Editing a nanobody against a CdiI immunity protein domain

The target was a CdiI immunity protein domain-containing protein from Enterobacteriaceae.

Target sequence: MINKFLDHLMAAYFNQDYDLFGETIEEVMEEYLKCEGPEHAKGLIEDCNNFINRNEDVELEFLNLYRFDFDPSLWGITAKQFLTMISAQACRYLDAEK

Starting nanobody, numbered sequentially along the chain: QVQLVETGGGLVQPGGSLKLSCAASGSTSSIVEMGWYRQAPGKQRELVATMFEDFPTISEDSVKGRFTISRDNAKNTVYLQMNSLKPEDTAVYYCNAVTQTGSFESYWGQGTQVTVSS

In silico complex, binder last:
């Protein structure tokens, strides 16, 4: 299953009801990491890294897969910036858990 | 390979101010985010603030309006301006950087002590 962890994040946390988990990307991610834990953080980091590196047009592919869940342009960022931001937060989470 | 050096910690009275600096060296072109964490004795390390490009985030309501993160891109340096300091802000403050090359990796400084007491 390609993008298993990213798909879950987008469908469950960054959908039309995302404001139940926070008002910012960071706040939503904080709830995700708290609820799902380190295994999901590791998988998410891998999925995001692979997404960025394997797709010739990251913006188009993100739109094709997730346009009904979340639109990064509403926060003034690109999909690549979004994926980088959430990966960075997950990396820090994993370091803090050790 | 990134090395981080924190400076600016010290002893200050309640209501005082400090400005922390974190200078990054090494493979700094791969840094995608920098930030500040703190750890008080007997407590878990907690996020204070991060800087992703031009998007600062302050983690805690108790520090909002008192702490500000900023960045000097030319020096690969982030700052934490801490105003109206309280005894509960006493902690070791750690700088963190995340890099992206073939994977995402995280790096930590050794920390700088901030002590707020009369």

The structures and binding effects described here, however plausible, were predicted rather than measured.

The first candidate made the edits T50S/S106Q in the starting nanobody, the initial parent sequence. T50 in CDR2 had grazed target R92, and S106 in CDR3 had hydrogen-bonded to target D95. The variant's predicted grip on the target loosened. No reliable pose emerged, and neither edit could be blamed alone.

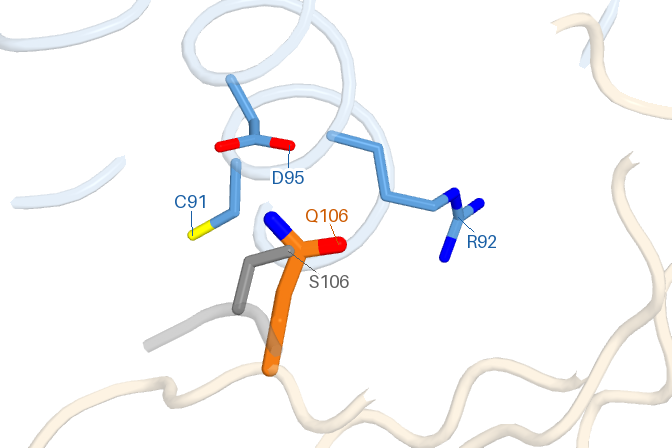
S106Q near target C91, R92 and D95, with the old side chain gray, the new one orange and target residues blue. Here and below, any dashes link polar atoms that lie close in one sampled model; the text goes by what most predictions agree on, which may be fewer bonds.

F52K/T57Y changed CDR2, where F52 had rested against target Q81, T84 and M85, and T57 had hydrogen-bonded to target E26. The predicted outcome for engagement was a loss. The binding mode was uncertain, but trading an aromatic ring for a charge may have cost useful packing.

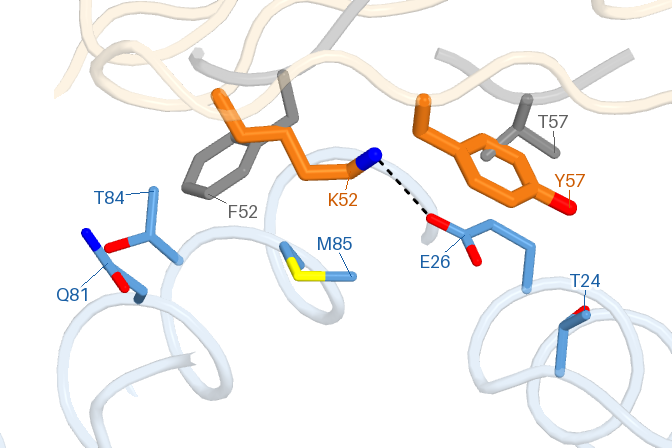
F52K/T57Y with target T24, E26, Q81, T84 and M85.

E33Y replaced a CDR1 glutamate that had touched target A88 and formed a salt bridge with target R92. Relative to the parent sequence, the variant was predicted to bind worse. It could not be placed with confidence, though a neutral tyrosine would have forfeited the charge pairing.

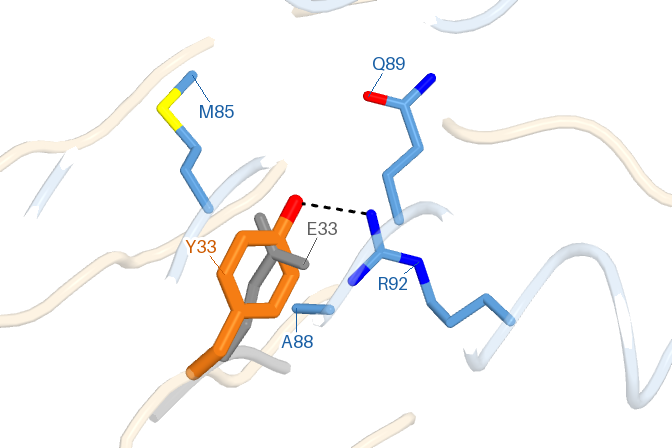
E33Y with target M85, A88, Q89 and R92.

E33R reversed the charge of that same partner of target R92. The modelled interaction was undermined. No dependable structure resulted, but two facing arginines would be expected to repel.

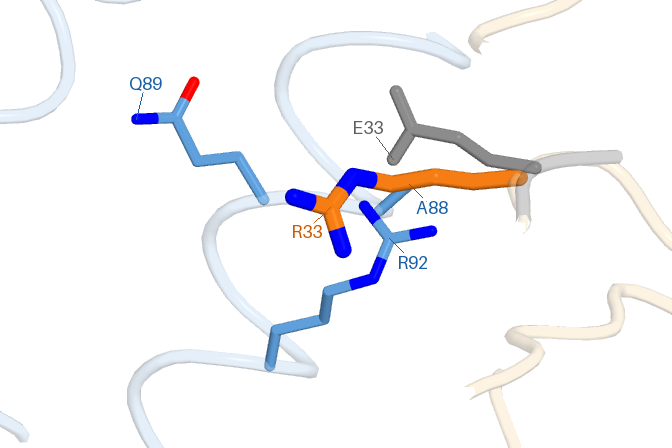
E33R, laid onto the parent's pose, with target A88, Q89 and R92.

G35K added a long, charged side chain at a CDR1 position with no steady target contact. Predicted affinity fell below that of the parent sequence. The pose was unresolved, and lysine may simply have lacked room.

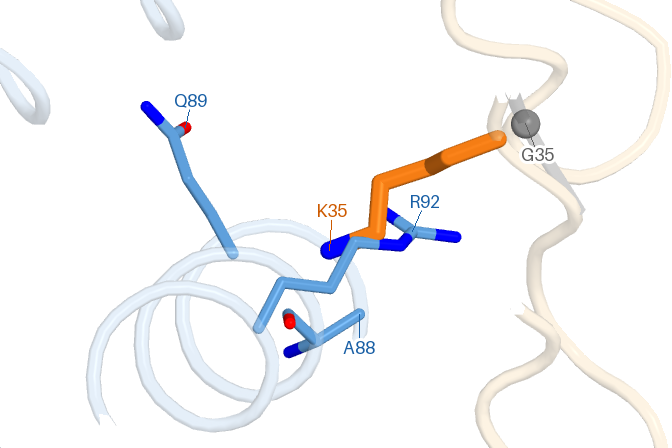
G35K, laid onto the parent's pose, with target A88, Q89 and R92.

V98W/F104T altered CDR3, where V98 had lain against target A88, and F104 against target I45, N49, T84 and S87. The modelled grip slackened. Without a trustworthy pose, crowding by tryptophan and loss of the phenylalanine ring were both possible causes.

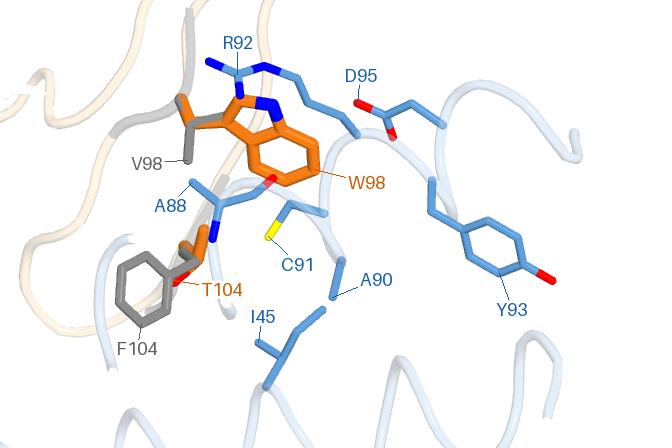
V98W/F104T, laid onto the parent's pose, with target I45, A88, A90, C91, R92, Y93 and D95.

T57R/E105W replaced the threonine bonded to target E26 and a CDR3 glutamate that had only brushed target C91. The predicted outcome was an improvement, and this candidate became the parent sequence. R57 formed a salt bridge with target E26 and hydrogen-bonded to target T24, while W105 stayed peripheral. Charge pairing was a plausible reason, although neither edit was tested alone.

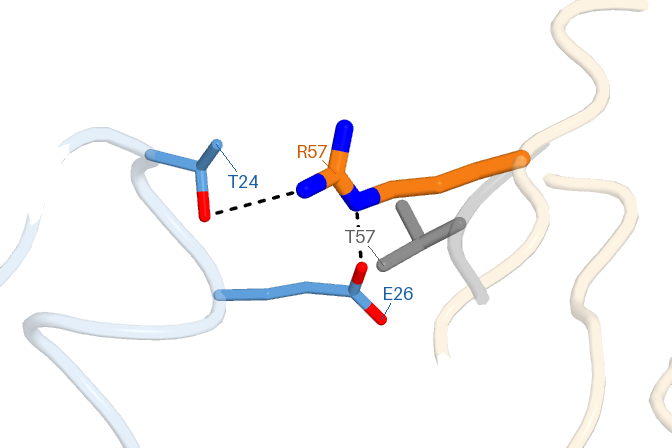
T57R with target T24 and E26.

F55L/S106I changed a CDR2 residue that had skimmed target I77 and Q81, along with the serine bonded to target D95. Relative to the parent sequence, the variant was expected to bind less well. Its placement was uncertain, and the two effects could not be separated.

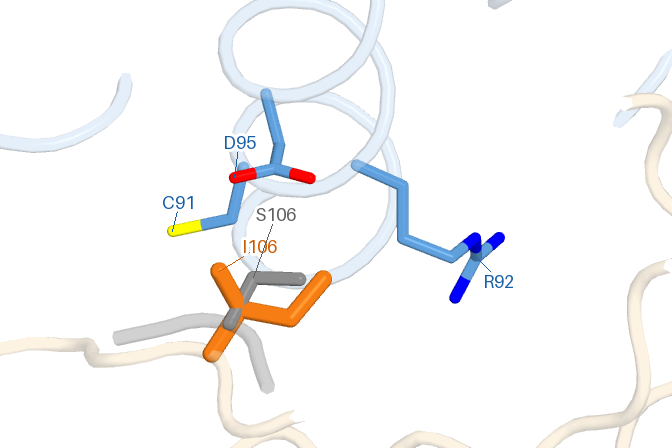
S106I with target C91, R92 and D95.

S103V edited a CDR3 serine in slight contact with target N49. The computed interaction was weakened. No convincing pose was found, and so marginal a contact did not explain the loss.

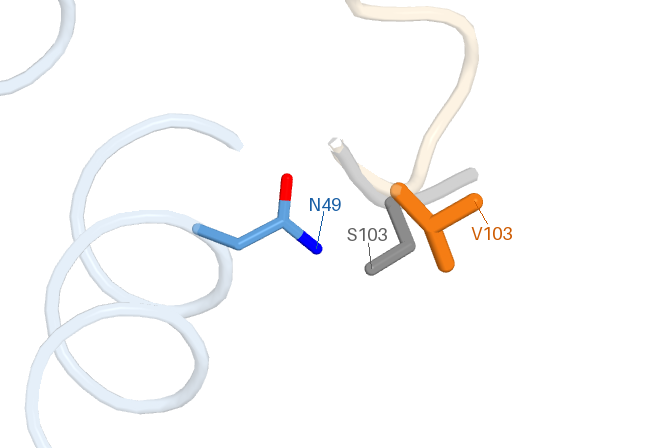
S103V with target N49.

S103N put a polar amide at the same position beside target N49. Predicted affinity dropped far below that of the parent sequence, again without a settled pose. Since both replacements were larger than serine, the loop may have needed a small residue here.

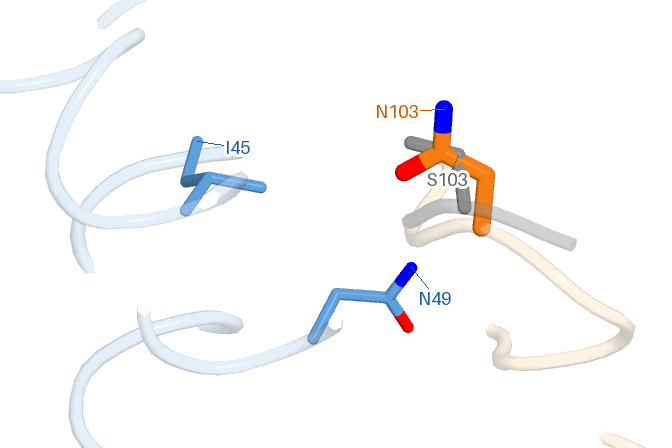
S103N with target I45 and N49.

Q100R/G102D changed two CDR3 residues that had hydrogen-bonded to target N49, the glycine through its backbone. The predicted grip neither tightened nor loosened appreciably, and the parent sequence was retained. R100 bonded to target N49 and N53 and touched target I52, while D102 kept the backbone bond. The extra contacts brought no evident net benefit.

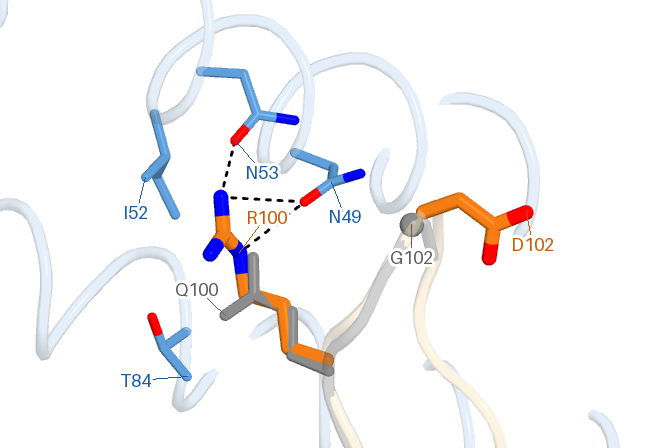
Q100R/G102D with target N49, I52, N53 and T84.

E33Y was tried again, now alongside R57 and W105, with E33 still touching target A88 and paired with target R92. The predicted outcome was a loss. The pose remained doubtful, and the repeated result suggested that the salt bridge mattered in both backgrounds.

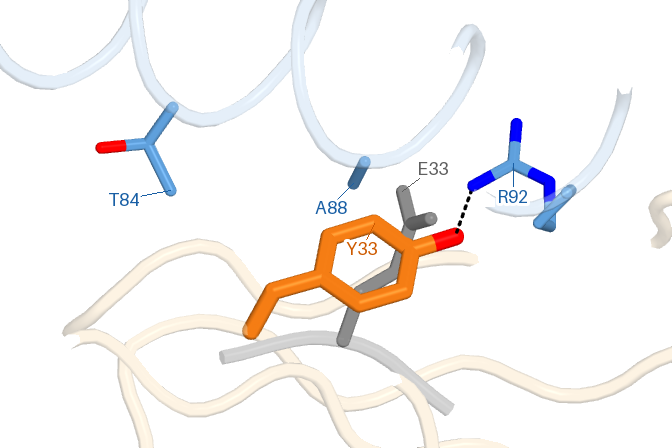
E33Y with target T84, A88 and R92.

Q100D substituted a shorter, acidic residue for the glutamine bonded to target N49. Relative to the parent sequence, the variant was predicted to bind far worse. No firm pose was obtained. Unlike glutamine and arginine, aspartate has no side-chain hydrogen-bond donor, and it may also have lacked the reach.

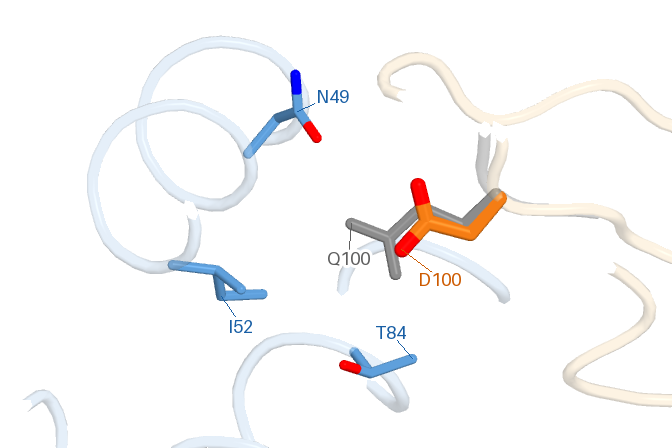
Q100D, laid onto the parent's pose, with target N49, I52 and T84.

S106M replaced the serine that had touched and hydrogen-bonded to target D95. The modelled interaction was reinforced, and the edit entered the parent sequence. M106 lay along target C91, R92 and D95. Binder Y37, N96 and V98 stopped packing against target R92, but N96 gained a hydrogen bond to it. Methionine's flexible, unbranched, nonpolar chain may have fitted this helix face well enough to outweigh the lost serine bond. Glutamine and isoleucine had been tried here only with other edits, so they offered no clean comparison.

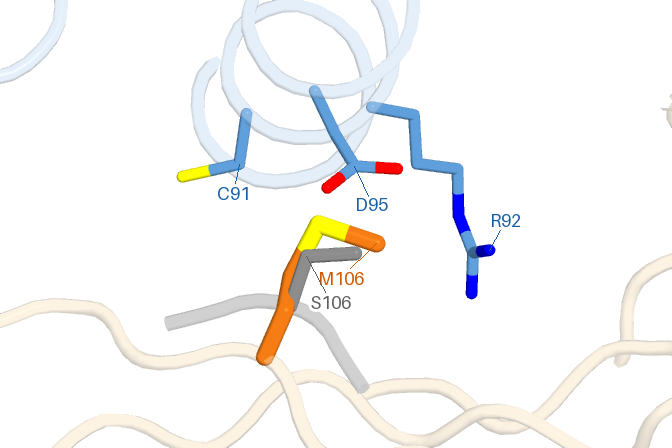
S106M with target C91, R92 and D95.

G102D, this time alone, replaced the glycine whose backbone had bonded to target N49. Predicted affinity rose far above that of the parent sequence, and the edit was carried forward. D102 kept the backbone bond and M106 lost its contact with target R92, so the contacts did not explain the gain. Aspartate may have steadied the loop. In the earlier pairing, Q100R could have masked the benefit, or the benefit may have depended on M106.

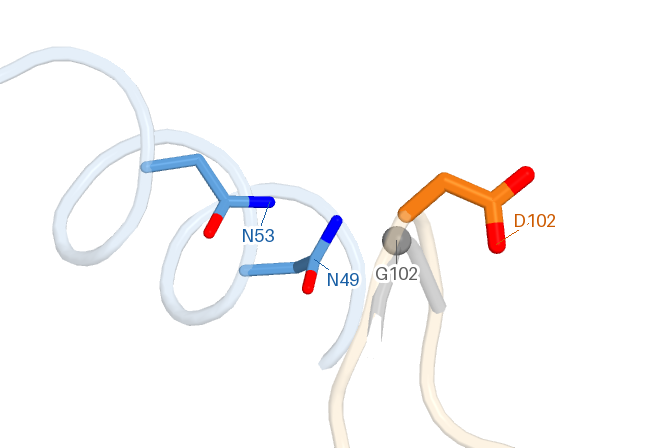
G102D with target N49 and N53.

R57P removed an arginine that by then rested against target E26 and formed a salt bridge with target E30. The predicted grip loosened greatly. P57 made no steady target contact, binder E33 lost its contact with target A88, and binder N96 lost its bond to target R92. The missing charge and proline's backbone constraint probably disturbed the wider interface.

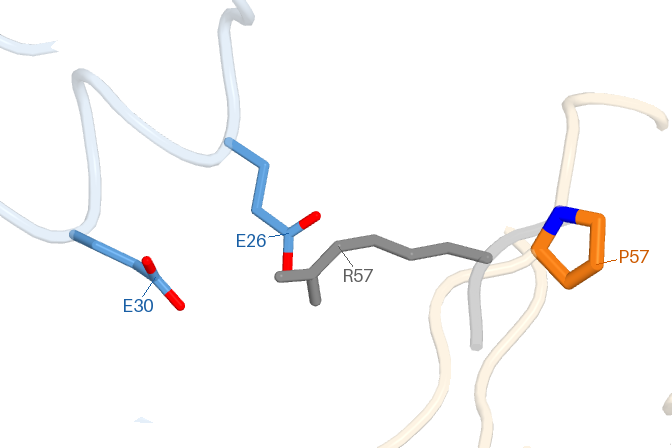
R57P with target E26 and E30.

The best design carried T57R/G102D/E105W/S106M. It had a confidently modelled interface and was predicted to bind far better than the starting nanobody.

Final sequence: QVQLVETGGGLVQPGGSLKLSCAASGSTSSIVEMGWYRQAPGKQRELVATMFEDFPRISEDSVKGRFTISRDNAKNTVYLQMNSLKPEDTAVYYCNAVTQTDSFWMYWGQGTQVTVSS

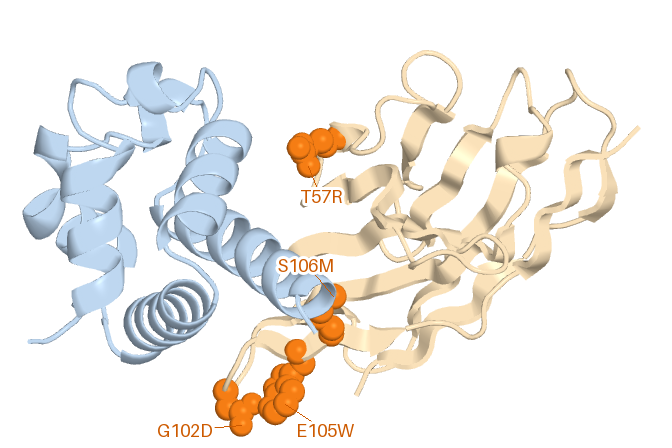
The final complex, with the target pale blue, the binder pale orange and side chains that differ from the start as orange spheres.

The predictions favored a binder that complemented the target's charges: acidic E33 against target R92, and basic R57 beside target E26 and E30. In the final model, binder Y37 and N96 also hydrogen-bonded to target R92, and framework R45 paired with target D95. Nonpolar side chains covered the helical surface, with aromatic F52 on target Q81, T84 and M85, aromatic F104 on target I45, N49, T84, S87 and C91, compact V98 on target A88, and flexible M106 on target C91 and D95. At target N49 and N53, the models favored a long hydrogen-bond donor at binder position 100, supported by backbone bonds from T101 and D102, with aspartate preferred to glycine at 102.

The predictions argued against removing the acid at binder position 33, enlarging S103, or introducing lysine at 35, proline at 57 or aspartate at 100. They also discouraged replacing F52 or F104, although that evidence came only from paired edits.